# A nanobody against an Hsp90 cochaperone

An arginine ends the target chain, offering a binder both a positive charge and a long, flat side chain to lean against. It belongs to a loop that adjoins several helices in an Hsp90 cochaperone from Rhabditida, of which this sequence may be a single domain. The binder is a 125-residue nanobody that meets the helices mainly with CDR1 and CDR2 and runs CDR3 along the terminal loop.

Target: MREWTKAKRAYEDALTIDPSNVEAIEGLRNCFRSNDEDPEKARERALEDPEVQAILRDPGMRLLLEQMSQDPGAVREHLQIPDIAAKLLKLREAGIIQMR

Starting nanobody: EVQLVESGGGLVQPGGSLRLSCAASGFTSRLLILAWFRQAPGKEREGVSGILSRFGIAYYADSVKGRFTISSDNAKNTVYLQMNSLRPEDTAVYYCARLRRLPLGGMLPSDVDYWGKGTLVTVSS

The predicted pose of the binder on its target:
């Protein structure tokens, strides 16, 4: 487990307790920006990970990803929701998304 | 060798339709993020639409929403752009592109690591 993954889990836990926790929101944003794993390798793992597949096949998450790809404001808004932020982190770890 | 091969461009009247194809080959990953960009004369390349292959997650620039549809045939590693209700301002060279990751907050040419050669679409009466 990478050090930034441990940090992301801590911020996710903080958001479960207090969804408006500014430090945890900012910490997750920074963690998204610092992921440097080779995305080609991560994407191959994603084809075998049932959690990543469930996220990508969920109609609600598909709509959110479509919205967020075009709108930085939507990205900031949805990162405040801990369940969504955790799923986005999983997708970033899988090499699927990048934050701008 | 890695290739992105576009086809389907041409001359069409306003209100008409065209279907672009992009065949991807030589990539080692089974999960591809493919997109269409376009470049009109005197303008910079801009993102038009993209798709996460195998999952069908699609996105569109505001200027083409409701008129353009991106889709994929995963067995052929091919993506299509169905362009309906074409307007003169859609005139551009259209490029197929591979992205390393799906960029949230906007799709830019700097997100692309492989470009196709492009196919010209001209919308003119």

All structures here are computed, and each gain, loss or preservation of binding is a prediction rather than a measurement. Residues are numbered sequentially along each chain, not by an antibody scheme. Each step alters the best design so far, called the parent, and substitutions always refer to the binder.

## 1. S29H

Ser29 in CDR1 hydrogen-bonds to the target's Glu44. When introduced into the starting nanobody, S29H is predicted to improve binding. The histidine rests against both Glu40 and Glu44 of the target, although neighboring binder residues give up contacts, including Arg30's salt bridge to Glu44. The ring probably covers this acidic stretch of helix better than a small hydroxyl can. This design becomes the parent.

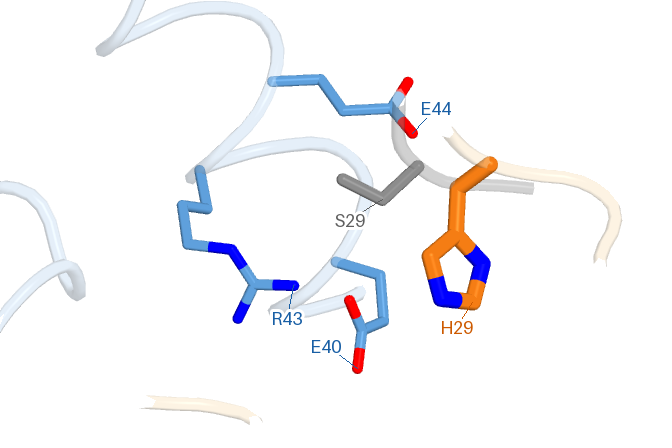
S29H beside target Glu40, Arg43 and Glu44, with the old side chain gray, the new one orange and the target's residues blue. Here and below, any dashes link polar atoms that lie close in one sampled model; some don't hold up in repeat predictions, and the text doesn't count them.

## 2. H29S/L108F

His29 lies against the target's Glu40 and Glu44, and Leu108 in CDR3 against its terminal Arg100. Introduced into the parent, H29S/L108F produces a predicted loss in binding. Serine reaches Glu40 but not Glu44, while phenylalanine keeps the arginine contact. Undoing step 1 could account for the loss, though the phenylalanine may contribute. The parent stays.

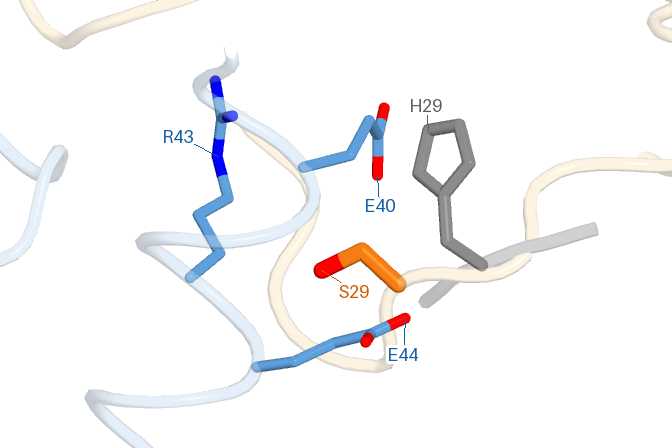
H29S with target Glu40, Arg43 and Glu44.

## 3. G56S

Gly56 in CDR2 only grazes the target's Arg62. In silico, G56S should leave affinity about the same. Serine is just as peripheral, suggesting room for a small side chain but no partner for it. The substitution is not kept.

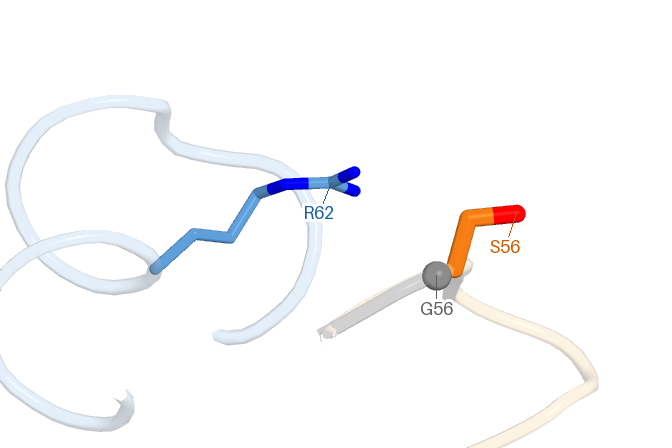
G56S near target Arg62.

## 4. D111E

Asp111 in CDR3 forms a salt bridge with the target's Arg100. In the model, D111E seems to hurt binding greatly. Glutamate hydrogen-bonds to the target's Gln98 instead, and the binder's Gly106 loses its backbone hydrogen bond to the arginine. Since the charge is unchanged, the likely cause is geometry: an extra methylene misplaces the carboxylate. Aspartate is retained.

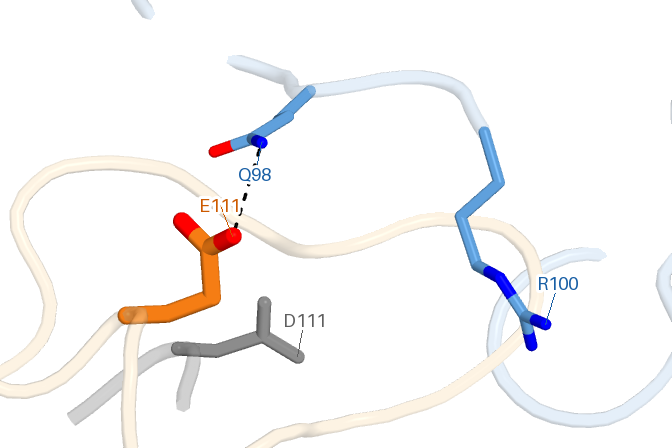
D111E with target Gln98 and Arg100.

## 5. Y59R/G105E

Tyr59 in CDR2 lies over the target's Ser69 and Gln70, and Gly105 in CDR3 makes a main-chain hydrogen bond with its Met68. With Y59R/G105E, the predicted grip remains much as it was. Arg59 turns to the target's Glu66. Glu105 gives up Met68 but leans on the target's Arg100 and hydrogen-bonds to its backbone. New contacts may simply offset old ones, and the parent is unchanged.

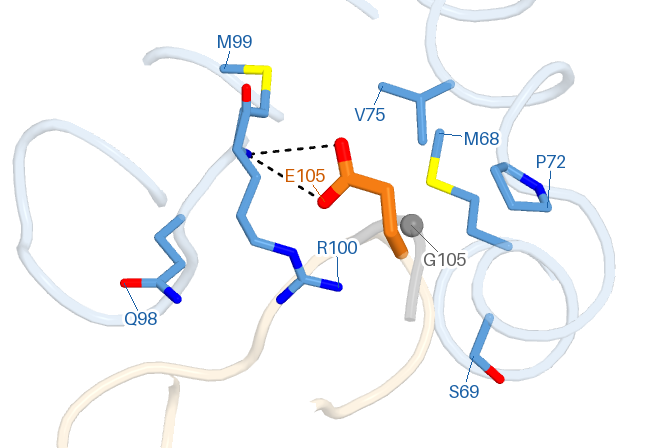
G105E among target Met68, Ser69 and Arg100.

## 6. G105R/L108W

Gly105 bonds to the backbone of the target's Met68, and Leu108 flanks the target's Arg100. The G105R/L108W mutant is classed by prediction as strongly affinity-reducing. No reliable binding arrangement emerges, so its contacts cannot be interpreted. Added bulk and a positive charge near the terminal arginine are plausible causes. Both substitutions are dropped.

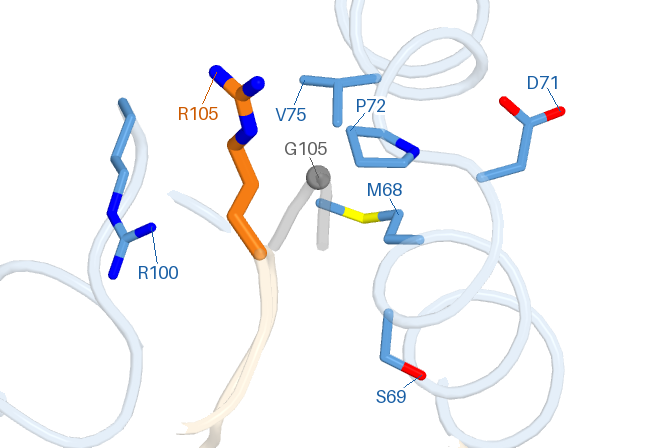
G105R with target Met68, Ser69 and Arg100.

## 7. I33V/R100P

Ile33 in CDR1 brushes the target's Ile96. The binder's own Arg100, in CDR3, forms a salt bridge with the target's Glu40 and a backbone hydrogen bond to its Arg43. When introduced together, I33V/R100P is predicted to improve binding. Valine makes no lasting contact, and proline keeps only the backbone bond. Proline may stiffen CDR3 while removing a positive charge near Arg43, but the two substitutions cannot be credited separately. Both pass into the new parent.

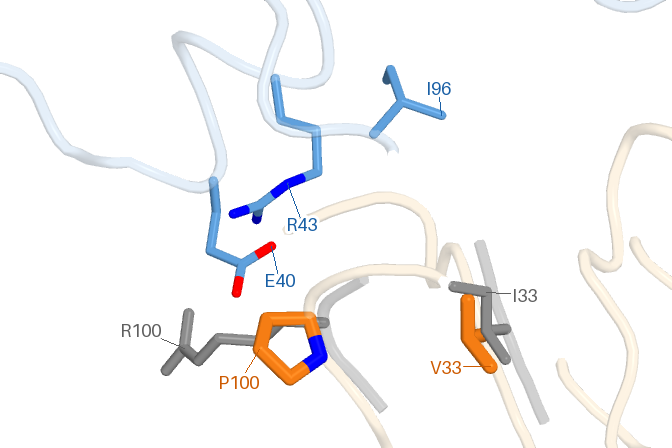
I33V/R100P with target Glu40, Arg43 and Ile96.

## 8. L104S

Leu104 in CDR3 nestles against the target's Met68 and Ile97 and pairs with the backbone of its Gln98. Introduced into the parent, L104S produces a large predicted loss in binding. Serine preserves the pairing and adds hydrogen bonds to the target's Gln98 and Arg100, but both hydrophobic contacts vanish. Polar bonds, which water can also supply, seem a poor exchange for buried nonpolar surface. Leucine stays.

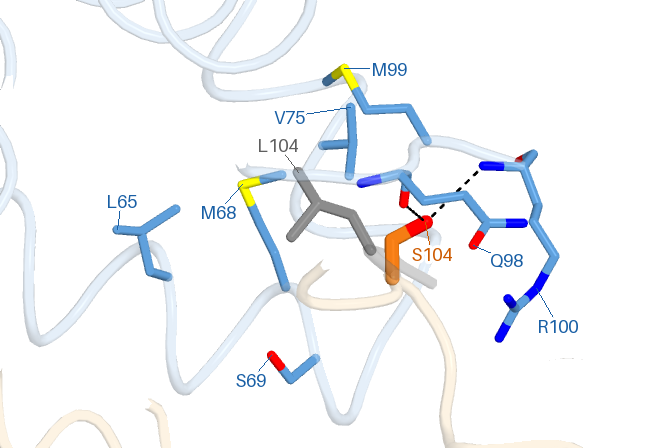
L104S among target Met68, Gln98 and Arg100.

## 9. H29Q/G106Q

His29 covers the target's Glu40 and Glu44, while Gly106 in CDR3 uses its backbone to bond with the target's Ser69 and Arg100. In silico, H29Q/G106Q should lower affinity. Gln29 scarcely reaches the helix, Gln106 retains only the Ser69 bond, and the binder's Leu32 loses contact with the target's Arg43, Leu47 and Ile96. Loosening at either loop could be responsible. Neither substitution is kept.

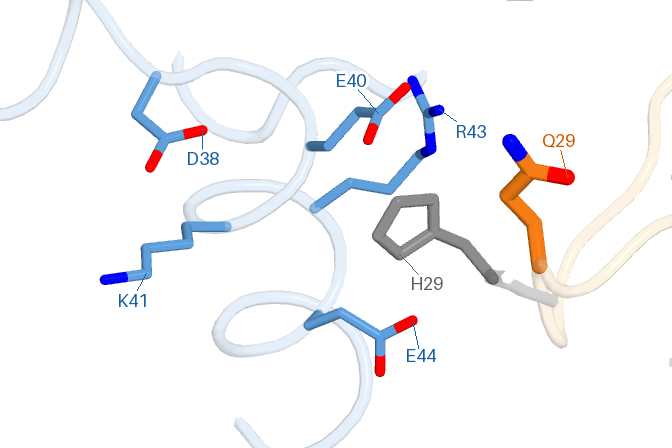
H29Q with target Glu40, Arg43 and Glu44.

## 10. R98D/G105D

Arg98 in CDR3 pairs with the target's Glu40, despite the like charge of nearby target Arg43, and Gly105 bonds to the target's Met68. In the model, R98D/G105D seems to hurt binding severely. Asp98 finds no steady partner. Asp105 gains a salt bridge with the target's Arg100, but the main-chain bonds to Met68 and Ser69 disappear. Because an acid at 105 was tolerated in step 5, suspicion falls partly on the charge reversal at 98. The parent stands.

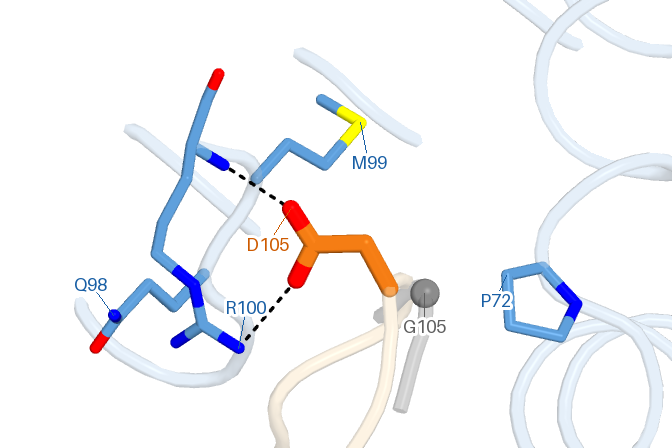
G105D with target Gln98, Met99 and Arg100, the old binder laid onto the new pose.

## 11. I57L/L104Q

Ile57 in CDR2 sits against the target's Arg62, Leu65 and Glu66, and Leu104 against its Met68 and Ile97. With I57L/L104Q, the predicted grip is greatly loosened. Leu57 keeps the same partners. Gln104 still reaches Met68 and bonds to the terminal loop, but leaves Ile97. Taken with step 8, this points to the polar side chain at 104 as the likelier cause. The pair is discarded.

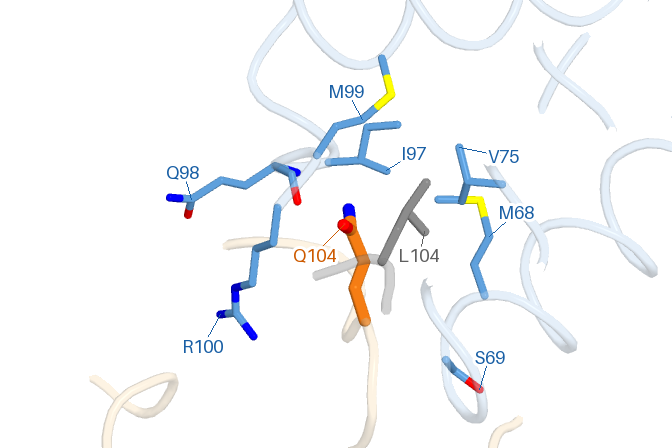
L104Q among target Met68, Ile97, Gln98 and Arg100.

## 12. I57H/G105W

Ile57 contacts the target's Arg62, Leu65 and Glu66, and Gly105 the backbone of its Met68. Prediction classes the I57H/G105W mutant as affinity-reducing. Histidine trades Glu66 for a bond to the backbone of the target's Leu56. Tryptophan keeps the Met68 bond and spreads over the target's Pro72, Val75, Met99 and Arg100. The binder's Phe55 loses its bond to Arg62, but the contacts offer no clear explanation. The parent is retained.

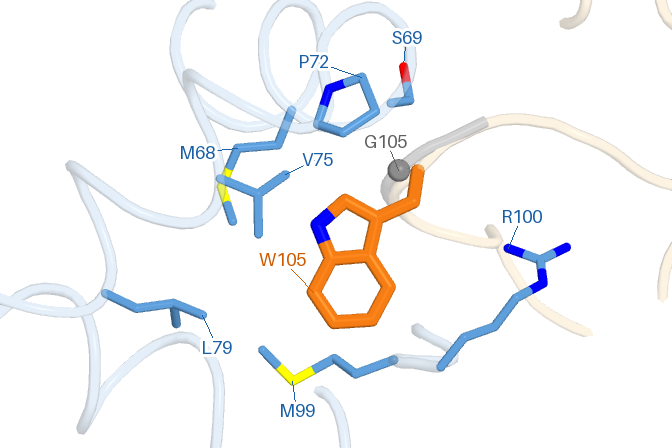
G105W among target Met68, Pro72, Val75, Met99 and Arg100.

## 13. F55Q/P100V

Phe55 in CDR2 lies among the target's Leu47, Gln53, Leu56 and Arg57, with a backbone bond to Arg62. The binder's Pro100 bonds through its backbone to the target's Arg43. When introduced into the parent, F55Q/P100V is predicted to impair binding greatly. Glutamine touches Gln53 and bonds to Arg57 but abandons both leucines, and valine loses the Arg43 bond. Uncovering a hydrophobic patch is probably costly, though valine may share the blame. Neither is carried forward.

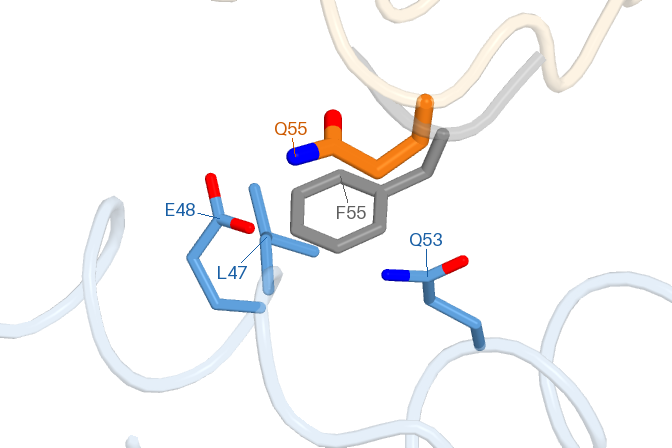
F55Q with target Leu47, Glu48 and Gln53, the old binder laid onto the new pose.

## 14. P100E/D111K

Pro100 bonds to the target's Arg43, and Asp111 now engages both its Gln98 and its Arg100. Introduced into the parent, P100E/D111K produces a predicted loss in binding. Glutamate adds a salt bridge with Arg43. Lysine reaches Gln98 and the terminal arginine's backbone, but cannot pair with that residue's positive charge. As in step 4, losing this salt bridge may be the cost. The parent stays.

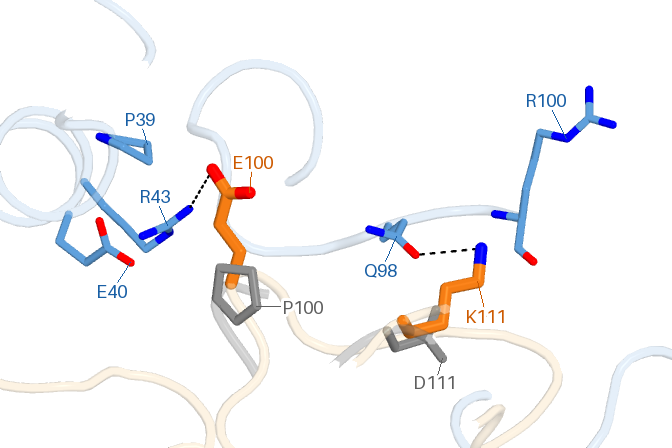
P100E/D111K with target Arg43, Gln98 and Arg100.

## 15. R54E/A58T

In CDR2, Arg54 sits near the like-charged target Arg57, and Ala58 skims the target's Glu66, Ser69 and Gln70. In silico, R54E/A58T should raise affinity. Glu54 makes only marginal contact with Arg57, while Thr58 hydrogen-bonds to Glu66 through both backbone and side chain. Relief of repulsion, the new bonds, or both could explain the gain. This design becomes the parent.

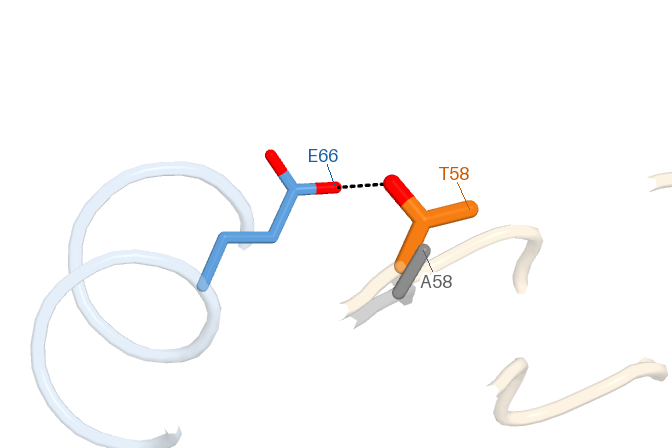
A58T beside target Glu66.

## 16. E54D/G105H

Glu54 lies at the fringe of the target's Arg57, and Gly105 bonds to its Met68. In the model, E54D/G105H seems to hurt binding badly. Aspartate remains peripheral. Histidine leaves Met68 for the target's Gln98, and the adjacent Gly106 loses its bonds to the target's Ser69 and Arg100. A disturbed CDR3 turn is the likelier cause, and the pair is dropped.

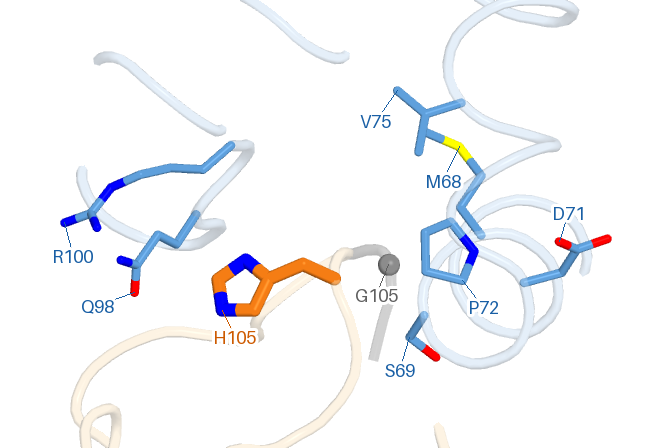
G105H with target Met68, Ser69, Gln98 and Arg100.

## 17. G105F/L108Y

Gly105 holds the backbone of the target's Met68, and Leu108 rests on its Arg100. With G105F/L108Y, the predicted grip is much weaker. Tyrosine keeps the arginine contact, and phenylalanine reaches the target's Pro72, Val75 and Met99, but the Met68 bond is lost. The added surface may not repay that loss, although neither ring is tested alone. The parent is kept.

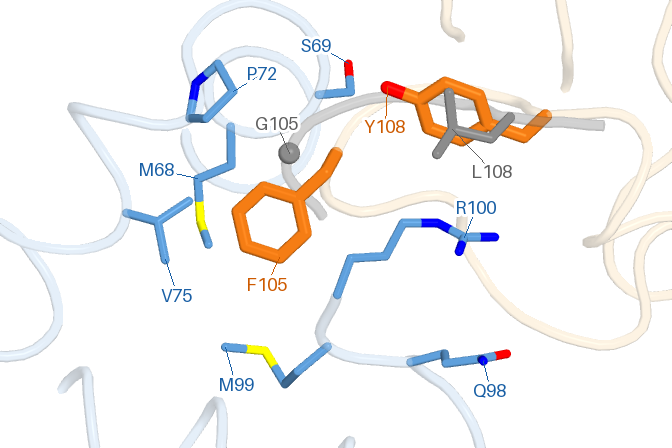
G105F/L108Y with target Met68, Pro72, Val75, Met99 and Arg100.

## 18. E54K/G106S

Glu54 borders the target's Arg57, and Gly106 bonds to its Ser69 and Arg100. The E54K/G106S mutant is predicted to be affinity-reducing. Lysine hardly contacts Arg57 but returns a positive charge to its vicinity, and serine loses the Ser69 bond. Either effect could weaken the complex, and neither substitution is adopted.

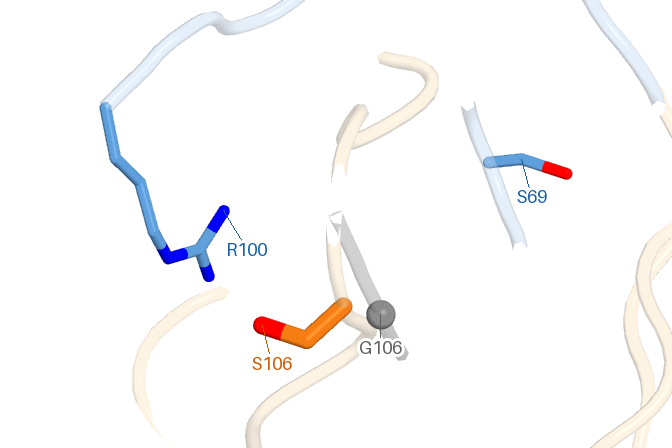
G106S with target Ser69 and Arg100.

## 19. P103Y

Pro103 in CDR3 has only glancing contact with the target's Ser69, Gln98 and Arg100. When introduced into the parent, P103Y is predicted to impair binding. Tyrosine lies against Gln98 and Arg100, but the binder's Arg101 loses its hydrogen bond to Gln98. Proline probably serves by shaping the loop, and it is retained.

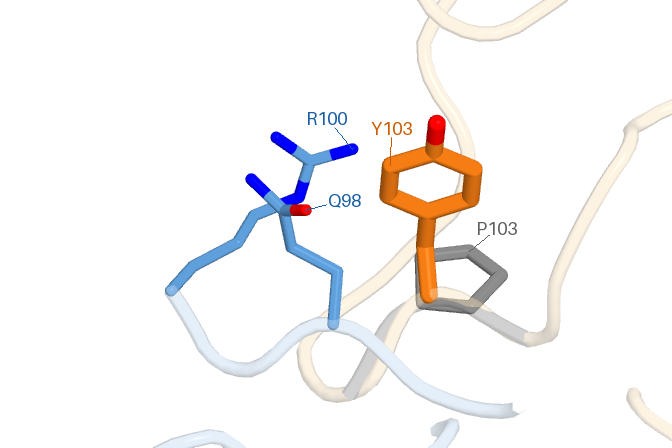
P103Y with target Gln98 and Arg100.

## The resulting design

The best design overall is that of step 15, carrying S29H/I33V/R54E/A58T/R100P. It is predicted to bind far better than the starting nanobody, and its interface is modelled with confidence.

Sequence: EVQLVESGGGLVQPGGSLRLSCAASGFTHRLLVLAWFRQAPGKEREGVSGILSEFGITYYADSVKGRFTISSDNAKNTVYLQMNSLRPEDTAVYYCARLPRLPLGGMLPSDVDYWGKGTLVTVSS

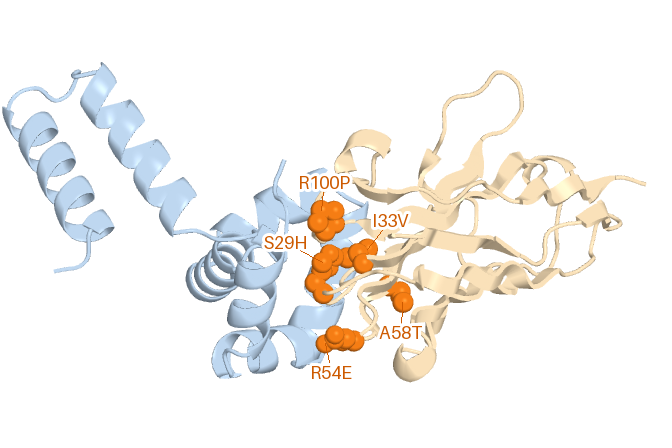
The whole final complex, with the target pale blue, the binder pale orange and side chains that differ from the start as orange spheres.

## What the target asks of a binder

The predictions favor a CDR3 that pairs its backbone with the target's terminal loop through Leu102 and Leu104, then bonds to the target's Met68 and Ser69 through Gly105 and Gly106. The clearest evidence comes from single substitutions: binder position 104 needs a hydrophobic side chain such as leucine, 111 needs aspartate at the right reach for the target's Arg100, and 103 prefers proline to tyrosine.

Along the helices, the predictions favor histidine at binder position 29 over the target's Glu40 and Glu44. With less certainty, since the evidence comes from paired substitutions, they favor arginine at 98 facing Glu40, proline at 100, phenylalanine at 55 on the target's leucine patch, glutamate at 54 near Arg57, and threonine at 58 bonding to Glu66.

The changes to avoid are polar residues at 104 and a longer acid or a base at 111. Side chains at 106 and aromatic rings at 105 or 108 also warrant caution, as they appear only in designs predicted to be weaker. On this surface, extra contacts seldom seem to repay a lost hydrophobic anchor or a disturbed backbone.